Designing a nanobody against a STAS domain protein

The target was a STAS domain-containing protein from Ignatzschineria.

Target sequence: MEKRIAEVVEEASIYQLKGCFDKFTIPEKWKQLKGQWESNPPSVIDLSGVEECDSALIALLVEAKRLSPNLAIDSIPENLVQLLELYQVKDLFS

Starting nanobody, numbered sequentially along the chain: DVQLQASGGGSVQAGGSLRLSCVASQNLDEFKIMGWYRQVPGSQRERVALIANDKAYYAGSVEGRFTISRDNAKNSIYLQMNNLKPEDSAVYYCRAQKGGEYWGQGTQVTVSS

The two are predicted to dock like this:
Amino acid sequence: MEKRIAEVVEEASIYQLKGCFDKFTIPEKWKQLKGQWESNPPSVIDLSGVEECDSALIALLVEAKRLSPNLAIDSIPENLVQLLELYQVKDLFS
Amino acid sequence: DVQLQASGGGSVQAGGSLRLSCVASQNLDEFKIMGWYRQVPGSQRERVALIANDKAYYAGSVEGRFTISRDNAKNSIYLQMNNLKPEDSAVYYCRAQKGGEYWGQGTQVTVSS
Repeated sequence: MEKRIAEVVEEASIYQLKGCFDKFTIPEKWKQLKGQWESNPPSVIDLSGVEECDSALIALLVEAKRLSPNLAIDSIPENLVQLLELYQVKDLFS
Repeated sequence: DVQLQASGGGSVQAGGSLRLSCVASQNLDEFKIMGWYRQVPGSQRERVALIANDKAYYAGSVEGRFTISRDNAKNSIYLQMNNLKPEDSAVYYCRAQKGGEYWGQGTQVTVSS
């Protein structure tokens, strides 16, 4: 698990996140993704491959939603759902 | 309270076709994401096709062969599977998302060579 790094795979505006998305991996991925998402806003972000995450992933998803208001999030991890409720942003992604 | 009832699975020879159906207990317009996933025992469940924002998206392995569609009058989504291959054999699950995540019970698809 900890051997995997964050990986993003894009297919027709579906962005699949794989591995560990936390405060240590997301800042560098965000630098890469921001330009991509500004040019080609994501239609779906698929979280089924996320093995570990923290609240930094919420910040990434909030930015994704700002760039793509119609964004849908697929397969939200249970622990992330609880954090979304705690931060009162669950409706943003429902 | 959302209930999804999947059906339409079965056995078919390679090259054949099947149509899966999933009936929802609620109006389809209430769901943000609806789709079909499949799972072979011992493997992770994988996305096959989904509808989000009224657009259809497909896994690369099924694109051109499978078609997802919806019929709001029947509260149903469908997966038309053409040119089936043995590697398409799996339990197929329908899924819908409205705040929470809801899954059908699955329907077995078996493709023999």

All structures and effects on binding described here were predicted by computation, and none was measured at the bench.

1. The first candidate carried G99L in the nanobody's CDR3. The starting design could not be placed reliably on the target, so the glycine's contacts were unknown. Introducing G99L was predicted to raise binding, and this became the working design. The leucine lay against the target's V81 and K90, probably giving the loop a hydrophobic anchor that glycine could not supply.

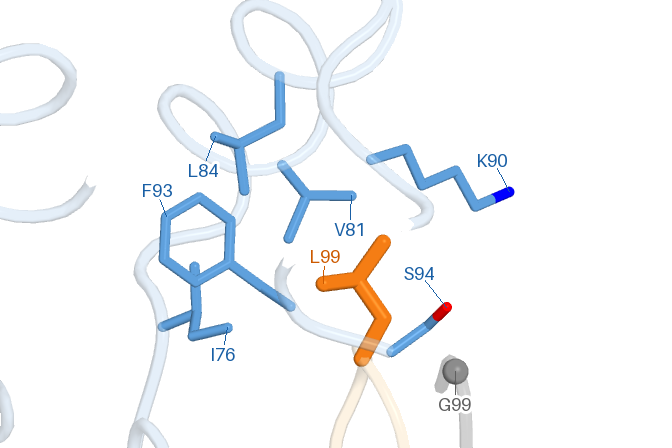
G99L near target V81, L84, K90 and F93, with the old residue gray, the new one orange and target residues blue. Only one of the repeated predictions is pictured each time, with dashes for its possible hydrogen bonds; the text goes by what most predictions agree on, which may be fewer bonds.

2. K32V in CDR1 came with G100Y in CDR3. K32 had sat near another positive charge, target K65, while G100 had no consistent partner. In the model the pair seemed to help binding, and both were kept. V32 met target A72 and S94, and Y100 rested on target V81. Relief of charge repulsion, added packing or both could explain the gain.

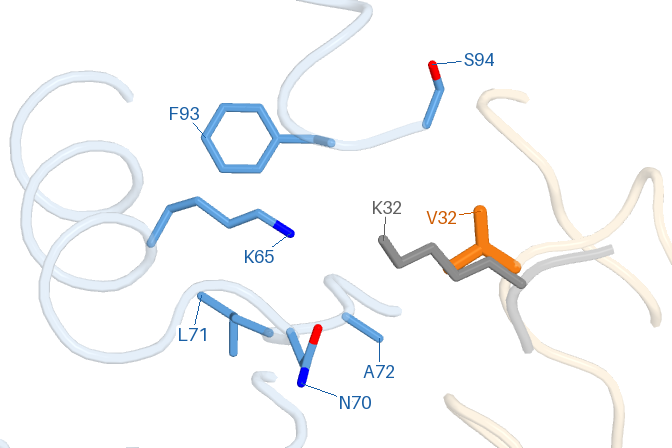
K32V with target K65, A72 and S94.

3. R95K changed a CDR3 arginine that formed a salt bridge with target D74 and a hydrogen bond to target S75. The modelled interaction gained strength over the working design, and the mutation was carried forward. Lysine made the same bonds, while the nanobody's L99 picked up target F93. The slimmer side chain may have let the loop settle more closely.

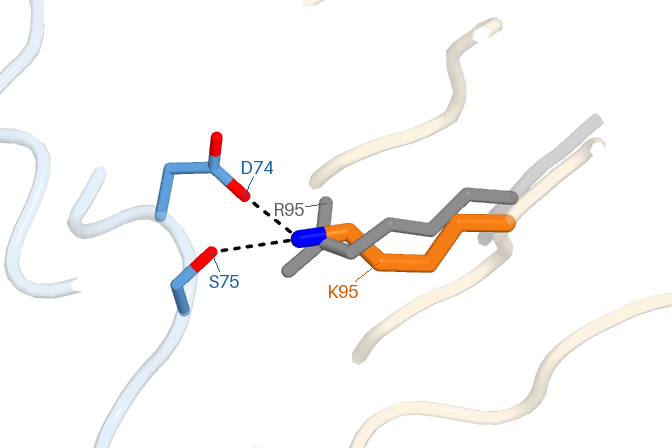
R95K with target D74 and S75.

4. Q97R replaced a CDR3 glutamine that hydrogen-bonded to the target backbone at I73 and S75 and leaned on target D74. The variant was expected to bind less avidly than the working design, so Q97 stayed. Arginine bonded to the target backbone at I73 and F93, and the nanobody's E101 took over at S75. However, nanobody K98 lost target S94 and L99 lost target F93, suggesting that the longer side chain disturbed its neighbors.

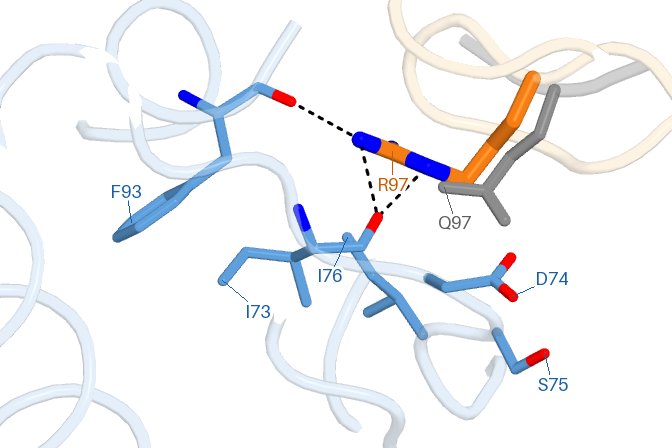
Q97R with target I73, D74, S75 and F93.

5. I33K altered a CDR1 isoleucine nestled against target A72 and D74. Introducing it was predicted to lower binding sharply, and it was dropped. Lysine kept A72 and reached the target backbone at I73 and F93. Despite new contacts elsewhere with target V44 and E85, the nanobody's V32, R47 and L99 lost target S94, I14 and F93, respectively. A long, charged side chain probably fitted this spot poorly and shifted the surrounding interface.

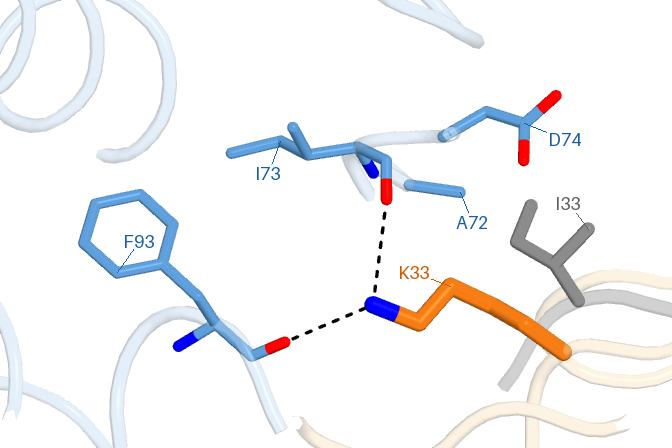
I33K with target A72, I73, D74 and F93.

6. Y57F in CDR2 was paired with Q97N. Y57 had covered target I14, S43 and V44, and Q97 had bonded to the target backbone. The computed result suggested harm to binding, and neither was kept. F57 lost V44, N97 only grazed target residues 73 to 75, and the hydrogen bond to target S75 passed from nanobody K95 to E101. Asparagine may have been too short to reach the backbone, though the two mutations' effects could not be separated.

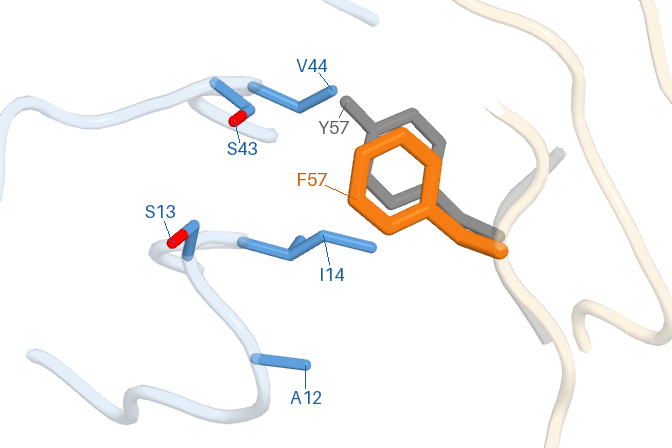
Y57F with target I14, S43 and V44.

7. Y57H changed only the tyrosine lying over target I14, S43 and V44. The predicted interaction kept roughly the strength of the working design, which stayed unchanged. Histidine held I14 and V44 but gave up S43, so a smaller ring seemed sufficient for this largely hydrophobic patch.

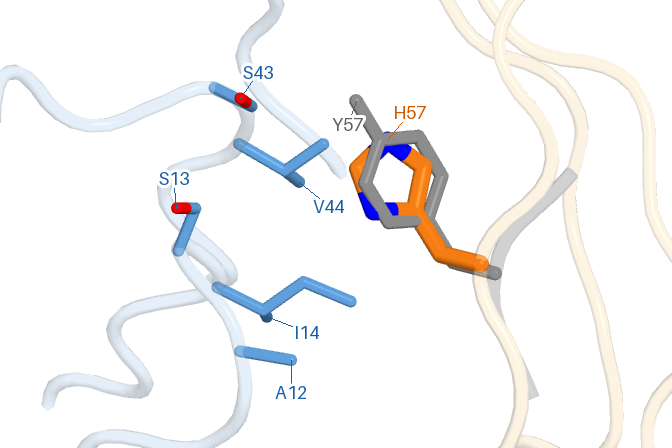
Y57H with target I14, S43 and V44.

8. I33F put an aromatic ring in place of the isoleucine touching target A72 and D74. The variant was expected to bind far less avidly than the working design and was set aside. Phenylalanine kept both partners, but nanobody K98 lost target S94, and L99 lost target F93 and S94. The extra bulk may have pushed CDR3 away, so hydrophobicity alone was apparently not enough.

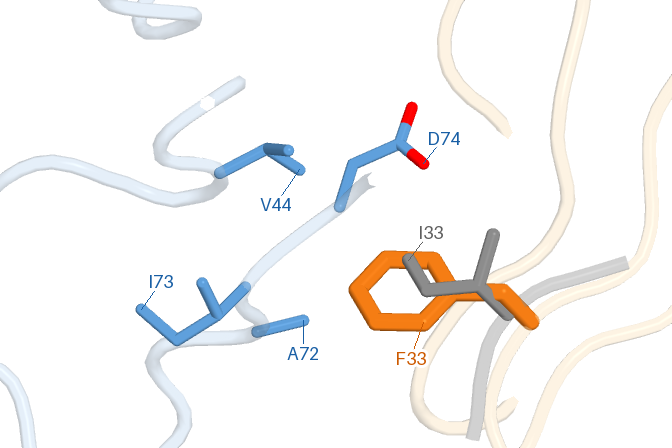
I33F with target V44, A72, I73 and D74.

9. K95S exchanged the lysine bonded to target D74 and S75 for a small, neutral residue. Introducing it was predicted to lower binding greatly, and K95 stayed. The model found no reliable placement for this variant, leaving its contacts unknown. Serine cannot form a salt bridge, which suggested that the charge pair with D74 helped to position the whole nanobody.

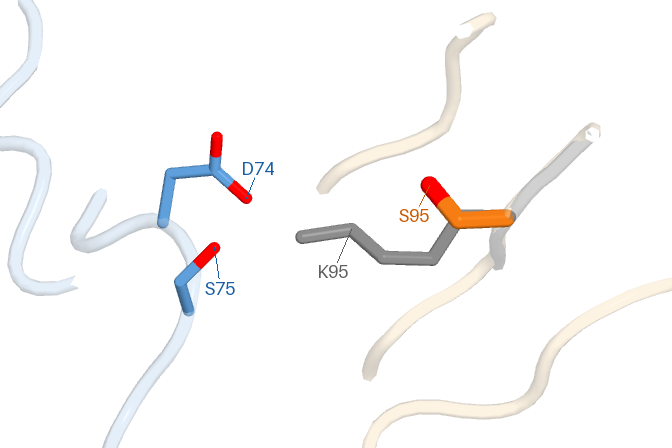
K95S laid onto the earlier design's pose, with target D74 and S75.

10. This candidate combined M34V in CDR1, L50I in CDR2 and E101Q in CDR3. M34 had no regular target contact, L50 skimmed target V44 and D74, and E101 brushed target S75. Together they seemed to help modelled binding, and all three joined the working design. I50 settled against V44, Q101 against S75 and the nanobody's framework Y37 against D74, while V34 still had no regular partner. Closer packing and one less negative charge near D74 were plausible reasons, but no single mutation could be credited.

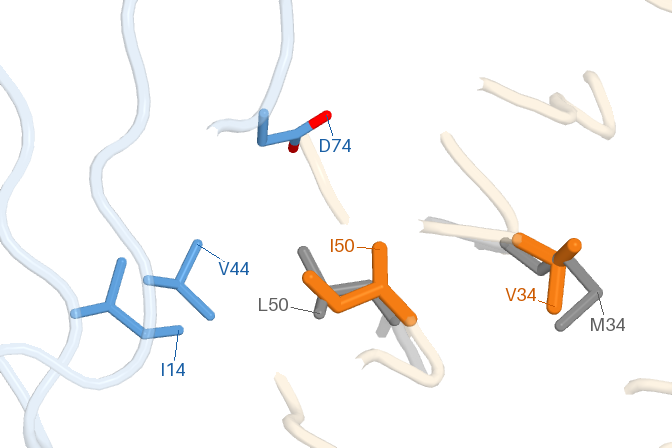
L50I and M34V with target I14, V44 and D74.

11. Q97V replaced the glutamine bonded to the backbone of target I73 and S75. The computed interaction lost strength against the working design, so the mutation was discarded. Valine, whose side chain cannot hydrogen-bond, made only glancing contact with target I73 and D74. The nanobody's V32, Y37 and I50 also lost packing, and new contacts from its N53, Y57 and Q101 apparently did not compensate. Glutamine's combination of reach and polarity seemed to matter.

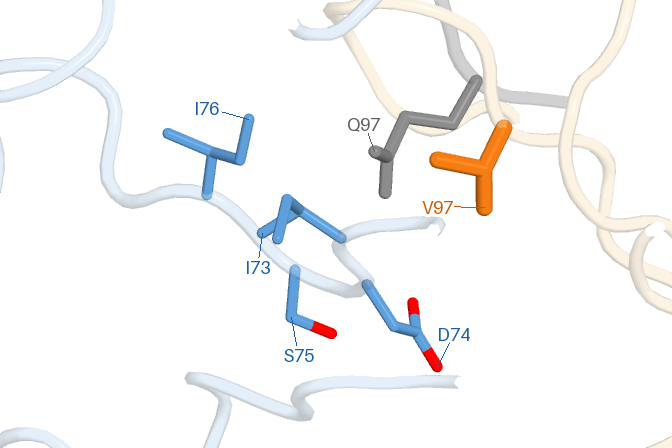
Q97V with target I73, D74 and S75.

12. I33L, K95G and K98L came together. I33 had touched target A72 and D74, K95 had bonded to target D74 and S75, and K98 in CDR3 had rested on target S94. The variant was expected to bind much less avidly than the working design and was dropped. It adopted a different pose, with L33 just reaching target V89 and L92, L98 brushing target A59, and G95 lacking a stable partner. Losing the salt bridge was a likely cause, given K95S, although the other mutations may have contributed.

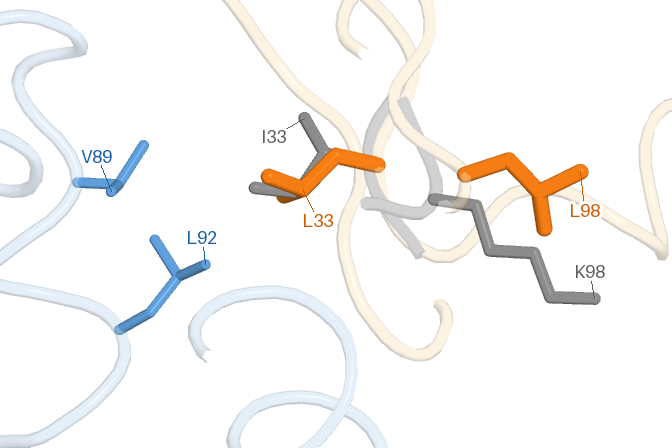
I33L and K98L with target V89 and L92, the old binder laid onto the new pose.

13. V32A, Y57R and K98R were tried next. V32 and K98 had both touched target S94, and Y57 had spanned target I14, S43 and V44. The set seemed to hurt predicted binding and was not kept. A32 only grazed target A72, R57 held I14 and hydrogen-bonded to S43 but lost V44, and R98 retained S94. Reduced packing at nanobody positions 32 and 57 may have been responsible.

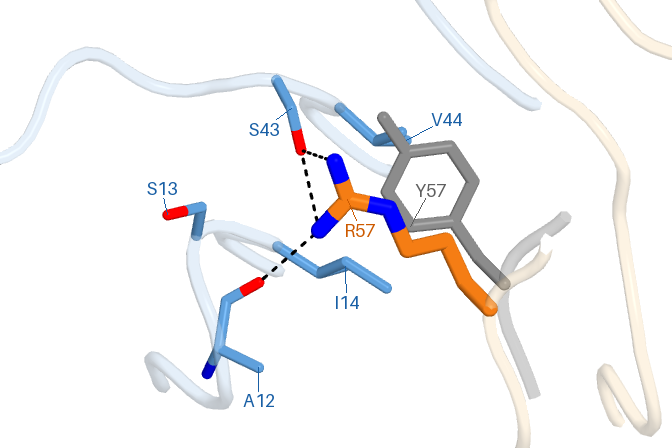
Y57R with target I14, S43 and V44.

14. V32S, Y100F and Q101Y changed residues that touched target S94, V81 and S75, respectively. The modelled interaction was weaker than that of the working design, which was retained. S32 had no lasting contact, F100 kept V81 and added target E78, and Y101 stayed on S75. Packing against target D74 shifted from nanobody Y37 to Q97. Losing the valine was a possible cause, as in the previous candidate, but neither isolated it.

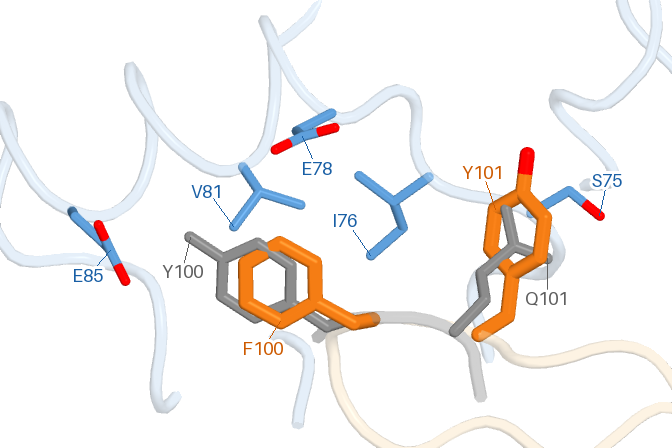
Y100F and Q101Y with target S75, E78 and V81.

15. Y57L, K95R and Y100K were combined. Y57 had lain across target I14, S43 and V44, K95 had bonded to target D74 and S75, and Y100 had touched target V81. Introducing the three was predicted to lower binding, and none was kept. R95 preserved both bonds, but L57 held only I14 and K100 found no steady partner. Nanobody Y37 and I50 lost packing, while its K55 and Q97 gained contacts. Removing the rings may have added to the cost of restoring arginine.

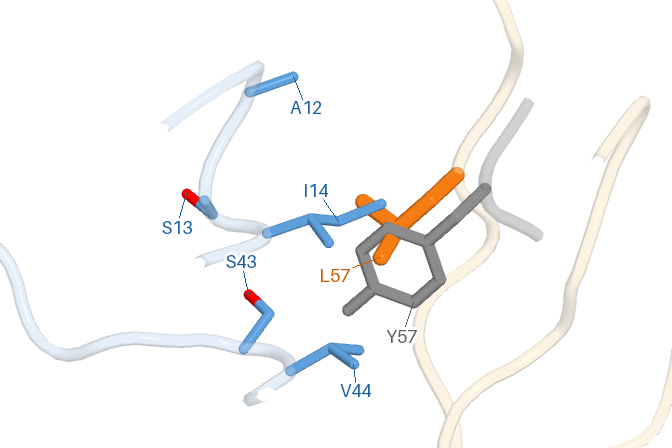
Y57L with target I14, S43 and V44.

16. K98T shortened the lysine resting on target S94. The variant was expected to bind about as well as the working design, so K98 remained. Threonine made no persistent target contact, suggesting that this lysine's contact contributed little.

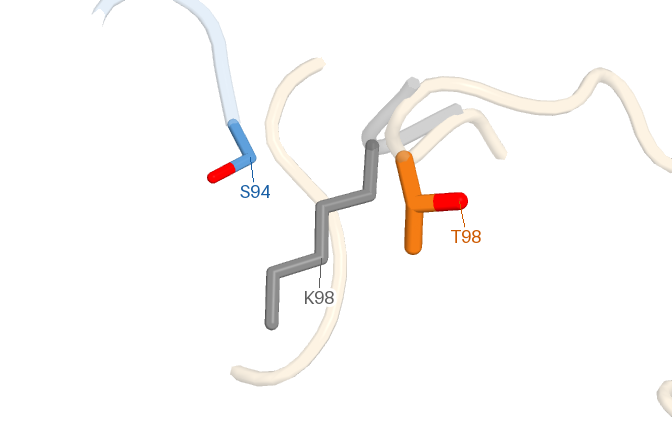
K98T with target S94.

The best design overall was candidate 10, carrying K32V, M34V, L50I, R95K, G99L, G100Y and E101Q. It had a confidently modelled interface and was predicted to bind far better than the starting nanobody.

Final sequence: DVQLQASGGGSVQAGGSLRLSCVASQNLDEFVIVGWYRQVPGSQRERVAIIANDKAYYAGSVEGRFTISRDNAKNSIYLQMNNLKPEDSAVYYCKAQKLYQYWGQGTQVTVSS

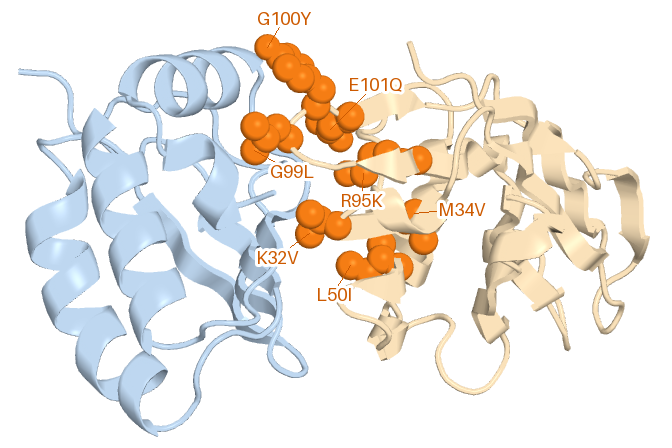
The final complex, with the target pale blue, the nanobody pale orange and side chains that differ from the start as orange spheres.

Against this target, the predictions favored a polar center built around its D74. The nanobody's K95 and framework R47 formed salt bridges to that aspartate, with R47 also pairing with target D46, and nanobody Y37 added a hydrogen bond. Lysine was preferred to arginine at position 95. At position 97, glutamine bonded to the target backbone at I73 and S75, and every candidate that replaced it fared worse.

Around that center, the predictions favored well-fitted hydrophobic side chains on the nanobody: isoleucine at 33 against target A72 and D74, leucine at 99 against target K90, F93 and S94, and tyrosine or histidine at 57 over target I14 and V44. The nanobody's V32, I50, Y100 and Q101 added packing, although each arrived alongside other mutations, and position 98 tolerated threonine. The clearest things to avoid, as modelled, were removing the positive charge at nanobody position 95 and putting a long charged or bulky aromatic side chain at 33.